# Side-chain edits at the interface of a minibinder and an ester cyclase

The binding site on this ester cyclase from Micrococcales posed a problem of mixed chemistry. Leucine, isoleucine, methionine and proline side chains lay among acidic residues and loops with exposed backbone groups. A binder had to cover the nonpolar surface while compensating any polar groups that it cut off from water.

Target sequence, which may represent one domain of the protein: MSADAIAKSVDAMNSHDAKAFAATYAADAVVHDPLYPQPLKGRDAVEQDMVELLRAFPDVSLTVGPLFQDGGTFAAEYTLRGTHQGPLASPGGEIAATGNSFINNAAVFSTFNADGEVTEERRYYDAAGIMAQLGVTPAP

Starting minibinder, 79 residues: MTKEEYKEIIKEAYEEMVELMAEYMRLVKNGEGSPEELEEIKEAIRFLMDLAVEAADAAGEQLKFPYEFLLLYHQILDQ

All structures and binding outcomes described here were computed, and none was measured in an experiment. Each mutant was made from the best design so far, called the baseline, and compared with it.

## Leu70→Val

The Leu70→Val edit, in the binder's third helix, was predicted to be harmful. Leucine had rested against target Leu35 and Tyr36, whereas the mutant could not be placed reliably on the target. Valine is shorter and branches next to the backbone, so it may have both fallen short of this loop and suited the helix less well.

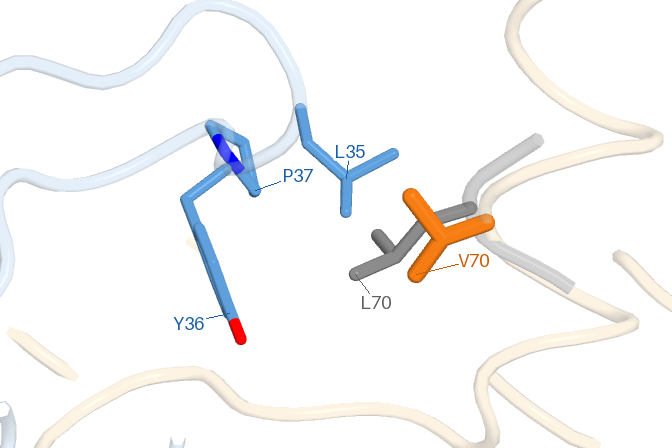
Binder Leu70→Val overlaid on the baseline pose, with the old side chain in gray, the new one in orange and target Leu35, Tyr36 and Pro37 in blue. Dashes in these pictures mark polar contacts in a single prediction; the text counts only contacts that most of the models share.

## Leu63→Ala

With Leu63→Ala, in the loop before the binder's third helix, the modelled interaction got weaker. The backbone of Leu63 had hydrogen-bonded to target Gln38, and no dependable binding arrangement emerged for the mutant. Alanine has the same backbone groups, so the leucine side chain may have helped to hold the loop in position.

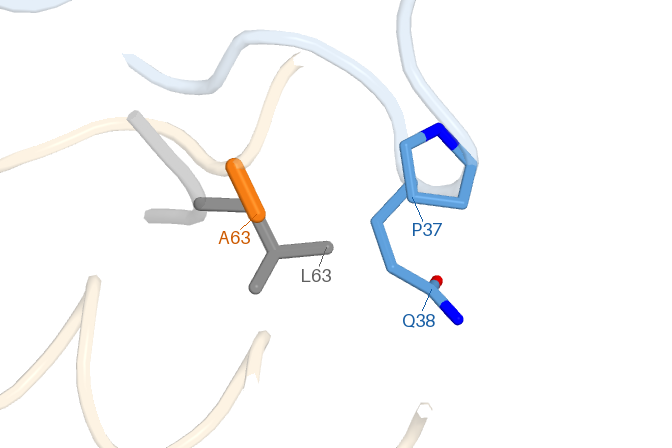
Binder Leu63→Ala beside target Pro37 and Gln38.

## Tyr67→Ile

The Tyr67→Ile mutant, altered near the start of the third helix, ranked far better. Tyrosine had touched target Leu35, Glu52 and Leu53 and formed a hydrogen bond to Asp49. Isoleucine gave up that bond but kept the contacts with the target's leucines. One possible reading was that the tyrosine hydroxyl cost more to bury here than its hydrogen bond returned. The edit was carried forward.

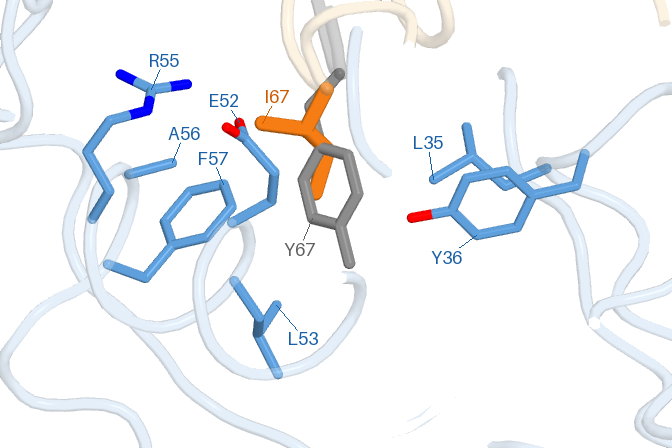
Binder Tyr67→Ile with target Leu35, Tyr36, Glu52, Leu53 and Phe57.

## Gln75→Tyr

Gln75→Tyr, farther along the same helix, strengthened the modelled interaction. In the baseline, glutamine had contacted target Met131 and hydrogen-bonded to Thr137 and the backbone of Val136. Tyrosine instead lay against target Met131, Ala132 and Val136, suggesting that a broad ring suited this nonpolar patch better than a flexible amide.

Elsewhere, binder Asp78 came to touch target Ala128, close to the similarly charged Asp126, and binder Gln62 lost its hydrogen bond to target Gln38. Tyr75 joined Ile67 in the baseline.

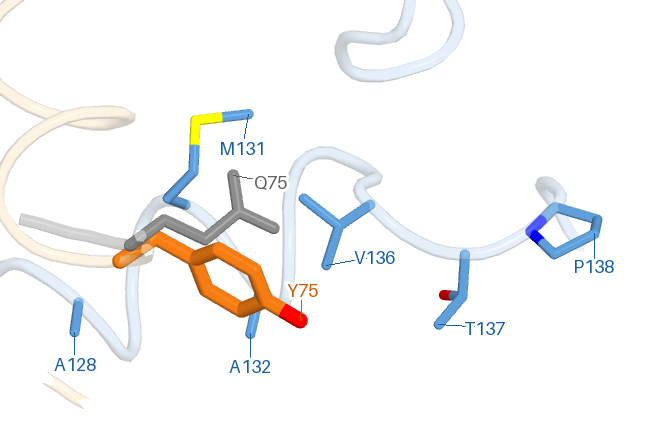
Binder Gln75→Tyr near target Met131, Ala132, Val136 and Thr137.

## Glu68→Phe

Glu68→Phe, also in the third helix, was predicted to be helpful. Glutamate had formed a salt bridge with target Arg55, hydrogen-bonded to His84 and touched Leu88, but it also sat near the negative charge of target Glu52. Phenylalanine settled among target Leu88, Ser90, Ile95, Met131 and Val136, and its backbone hydrogen-bonded to that of Ala89.

Binder Pro66, Ile67 and Phe69 gained contacts with target Ser90, Leu88 and Pro91, respectively, while binder Leu72 lost contact with target Ile95. Wider nonpolar burial and relief of charge repulsion probably outweighed the lost polar bonds. This mutant became the baseline, which now carried Ile67, Phe68 and Tyr75.

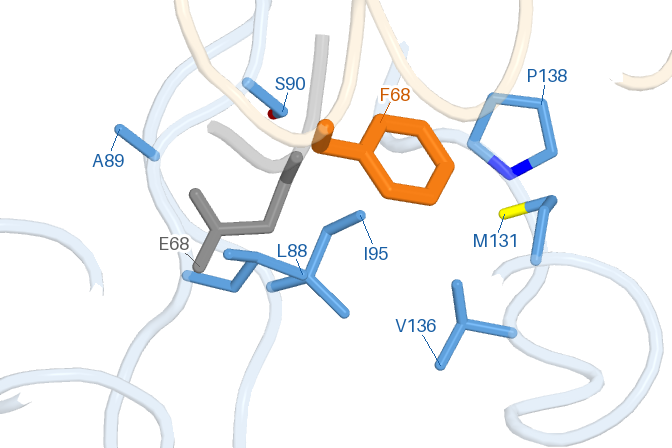
Binder Glu68→Phe among target Leu88, Ala89, Ser90, Ile95, Met131 and Val136.

## Leu71→Val

The modelled interaction became much weaker with Leu71→Val. From the middle of the third helix, leucine had reached target Leu35, Ile130 and Met131, whereas valine reached only Met131. Binder Tyr14, Ile67 and Tyr75 also lost contacts, although binder Leu70 and Leu72 gained some. The shorter side chain probably left a hydrophobic recess underfilled, and Leu71 was retained.

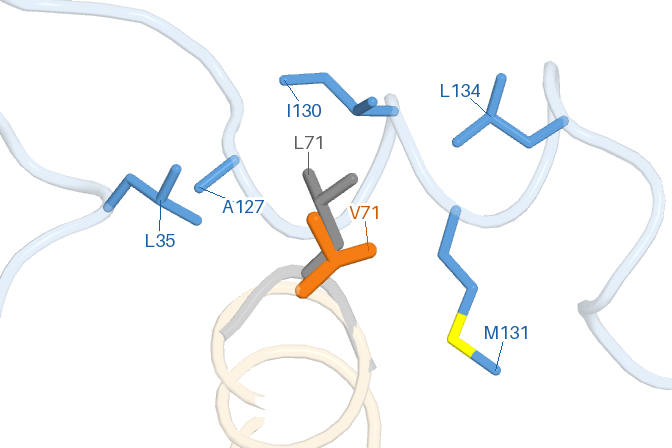
Binder Leu71→Val with target Leu35, Ala127, Ile130, Met131 and Leu134.

## Ile67→Trp

Ile67→Trp left the ranking about the same. In this baseline, isoleucine touched target Leu35, Glu52 and Leu88, and its backbone hydrogen-bonded to Glu52. Tryptophan preserved these interactions, extended to target Leu53 and Phe57, and hydrogen-bonded to Tyr36 and Asp49.

The site evidently had room for a large ring, so bulk alone could not explain the poorer showing of tyrosine. The contacts did not reveal why tryptophan's extra interactions brought no advantage. Ile67 stayed in the baseline.

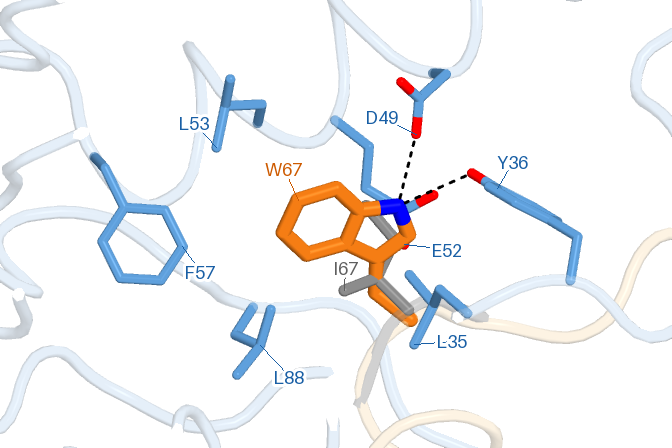
Binder Ile67→Trp among target Leu35, Tyr36, Asp49, Glu52, Leu53, Phe57 and Leu88.

## Leu72→Tyr

The Leu72→Tyr mutant ranked worse and was set aside. This third-helix leucine had only grazed target Met131, while tyrosine contacted Ser90, Pro91, Ile95 and Met131. Binder Met21 also gained contact with target Pro91, but binder Tyr14 lost it, and binder Pro66 parted from target Ala89 and Ser90. The ring may have made its own contacts by disturbing the existing fit against this target loop.

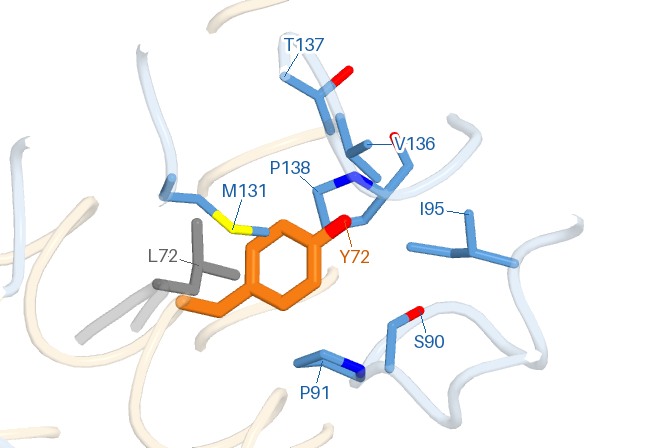
Binder Leu72→Tyr near target Ser90, Pro91, Ile95 and Met131.

## His74→Trp

For His74→Trp, in the third helix, the predicted effect was harmful. Both residues hydrogen-bonded to the backbone of target Pro34 and Leu35 and lay against Leu35, Ala127 and Ala128, so the local contacts did not explain the difference. Binder Phe68 did lose its backbone hydrogen bond with target Ala89, perhaps because the larger ring shifted the helix. Histidine was kept.

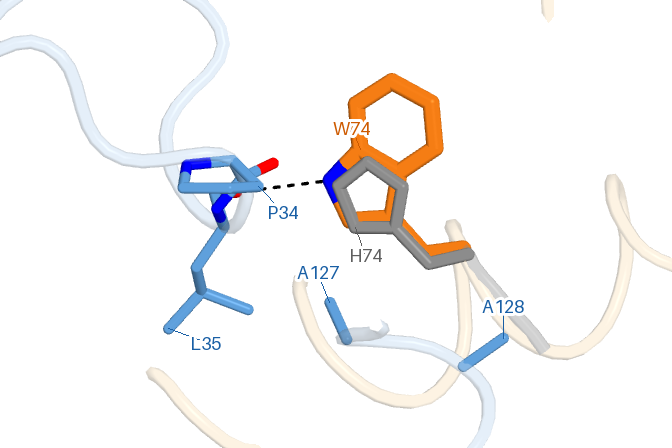
Binder His74→Trp with target Pro34, Leu35, Ala127 and Ala128.

## Gln62→Glu

The loop edit Gln62→Glu weakened the modelled interaction and was not adopted. Glutamine had hydrogen-bonded to the backbone of target Lys41, whereas glutamate merely brushed target Gln38. Binder Ile67 also lost its backbone bond to target Glu52, while binder Met25 gained contact with target Pro138. An amide can donate a hydrogen bond to a backbone carbonyl and a carboxylate cannot, which may explain why residues so alike in shape fared differently.

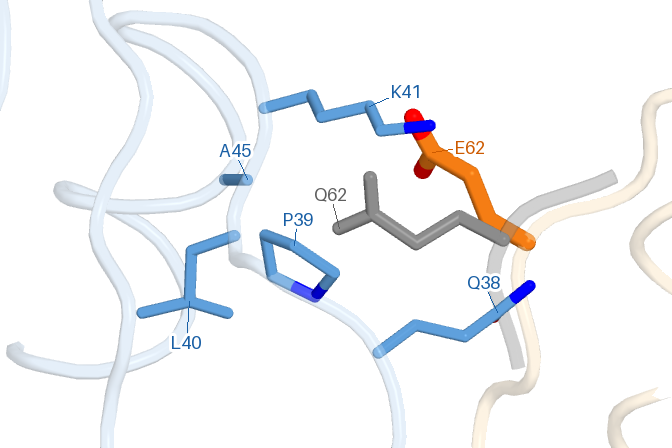
Binder Gln62→Glu beside target Gln38, Pro39, Leu40, Lys41 and Ala45.

## Phe68→Pro

Phe68→Pro ranked worse than the baseline. Proline kept only the contact with target Leu88, losing the ring's wider packing and the backbone bond with Ala89. Binder Tyr14 and Pro66 also separated from that target loop, though binder Ile67 and Leu72 picked up contacts elsewhere. Together with the result for glutamate, this suggested that the position benefited from a large nonpolar side chain and perhaps from a backbone NH, which proline lacks. Phe68 remained.

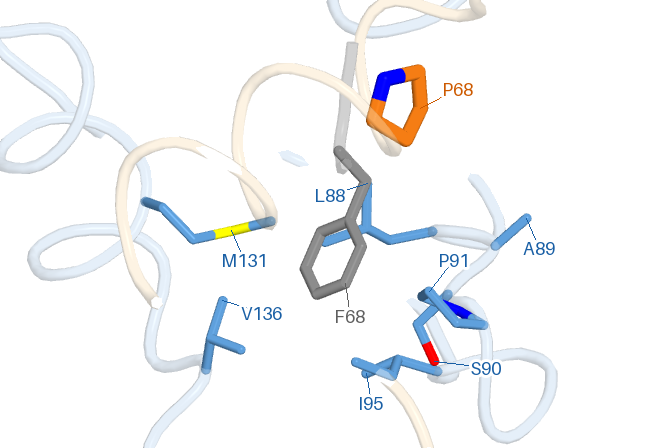
Binder Phe68→Pro with target Leu88, Ala89, Ser90, Ile95, Met131 and Val136.

## Leu71→Lys

Leu71→Lys was predicted to be very harmful. Leucine had nestled among target Leu35, Ile130 and Met131, and with lysine the binder's placement became uncertain. Lysine is long enough to reach these residues but would probably bury a charge without a partner. The valine and lysine mutants together pointed to a need for both reach and hydrophobicity, and the baseline was unchanged.

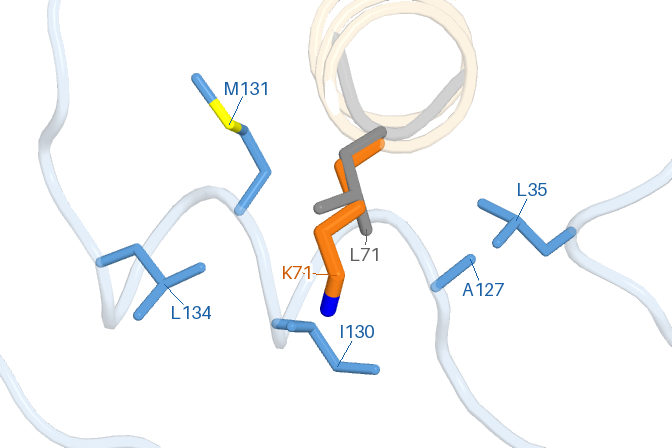
Binder Leu71→Lys overlaid on the baseline pose, with target Leu35, Ile130, Met131 and Leu134.

## Leu63→Phe

A weaker modelled interaction followed the Leu63→Phe edit. Phenylalanine preserved the backbone hydrogen bond to target Gln38 but lost the packing that leucine made against it in this baseline. Binder Gln62 now touched target Leu40 and Lys41, and binder Phe65 touched target Pro37, consistent with a rearranged binder loop. Leucine was retained, and its shape may have supported that loop better than either alanine or phenylalanine.

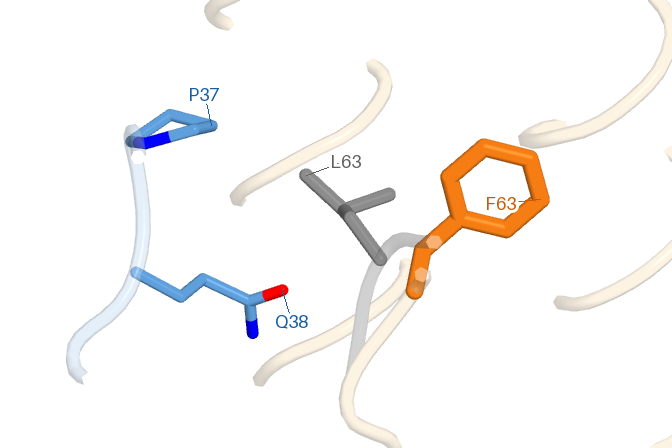
Binder Leu63→Phe beside target Pro37 and Gln38.

## Pro66→Leu

The Pro66→Leu mutant ranked far worse and was discarded. Proline, just before the third helix, had lain against target Ala89 and Ser90, and the mutant yielded no well-defined complex. Because proline restricts the backbone and often favors the start of a helix, its loss may have unsettled the neighboring interface residues as well.

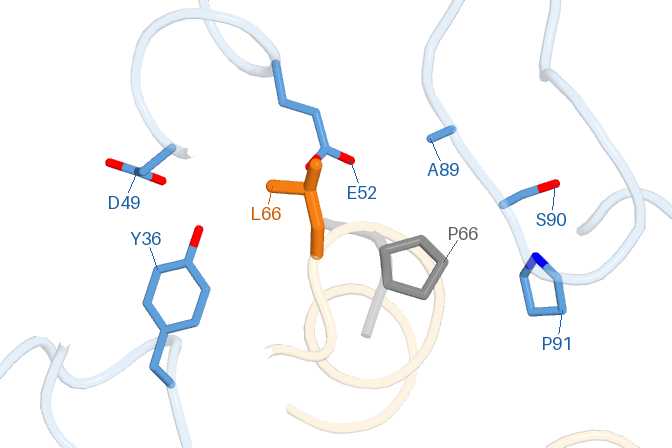
Binder Pro66→Leu overlaid on the baseline pose, with target Tyr36, Asp49, Glu52, Ala89, Ser90 and Pro91.

## Asp57→Leu

In the binder's second helix, Asp57→Leu was predicted to be harmful. Aspartate had hydrogen-bonded to target Gln38, while leucine found no lasting contact with the target. The edit apparently removed a polar partner without supplying any packing in return, and Asp57 was kept.

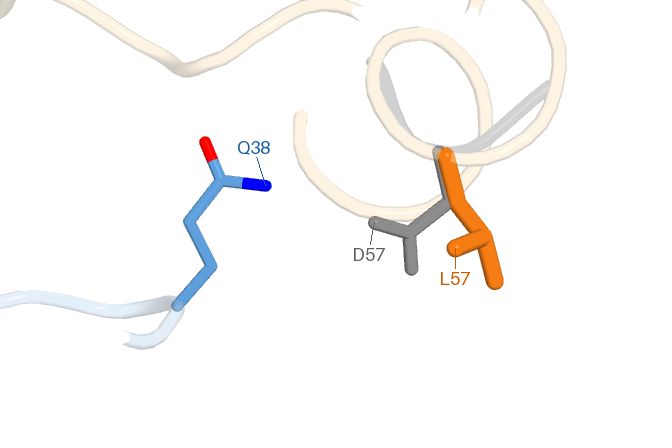
Binder Asp57→Leu with target Gln38.

## Leu70→Met

Leu70→Met was predicted to be harmless, ranking about level with the baseline. Methionine maintained the contacts with target Leu35 and Tyr36 and added Pro37. Binder Met25, Ile67 and Leu72 also gained contacts, with no clear benefit. Unlike valine, methionine has no branch next to the backbone and at least matches leucine's reach, which may be why it was tolerated. The baseline kept Leu70.

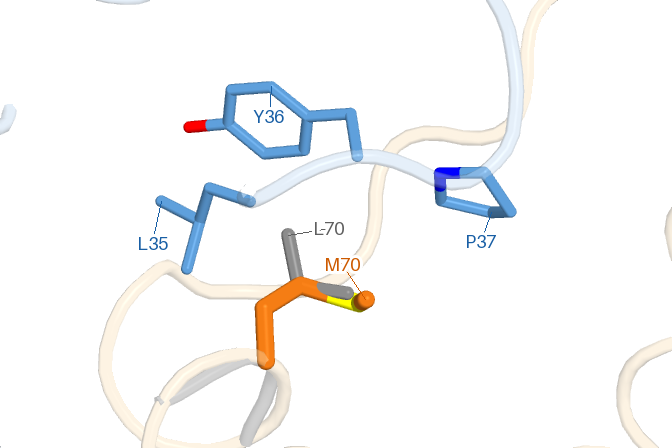
Binder Leu70→Met beside target Leu35, Tyr36 and Pro37.

## The resulting design

The best design combined Tyr67→Ile, Glu68→Phe and Gln75→Tyr. It ranked far better than the starting minibinder, and its interface was predicted with confidence.

Final sequence: MTKEEYKEIIKEAYEEMVELMAEYMRLVKNGEGSPEELEEIKEAIRFLMDLAVEAADAAGEQLKFPIFFLLLYHYILDQ

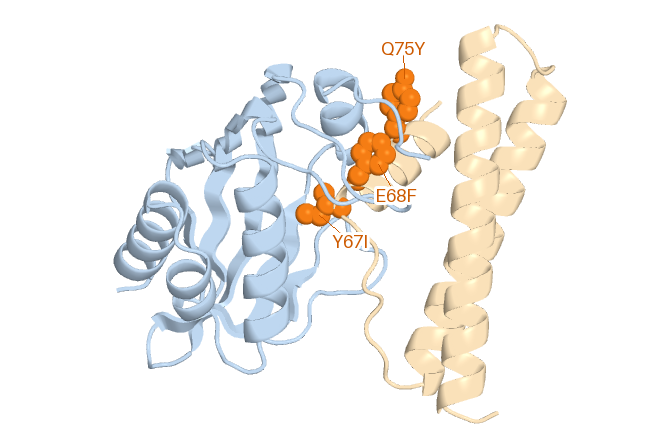
The whole final complex, with the target in pale blue, the binder in pale orange and the side chains that differ from the start as orange spheres.

## What the predictions favored

The predictions favored a largely hydrophobic face on the binder's third helix. At its center, Leu71 met target Leu35, Ile130 and Met131, and a shorter or charged replacement was heavily penalized. Aromatic rings were preferred at binder position 68, between target Leu88 and Met131, and at position 75, over target Met131 and Ala132. Binder position 67 accepted isoleucine or tryptophan in preference to tyrosine, and position 70 accepted leucine or methionine in preference to valine.

Around that face, the preferred binder kept its polar partners for the target loop from Pro34 to Lys41: His74 and Gln62 for the loop's backbone, and Asp57 for target Gln38. It also kept Leu63 and Pro66, which probably shaped its own loop. The predictions argued against larger rings at binder positions 63, 72 and 74, a negative charge at 62, and leucine at 57 or 66. Added contacts alone were a poor guide, since several mutants gained them while disturbing others and ranked worse.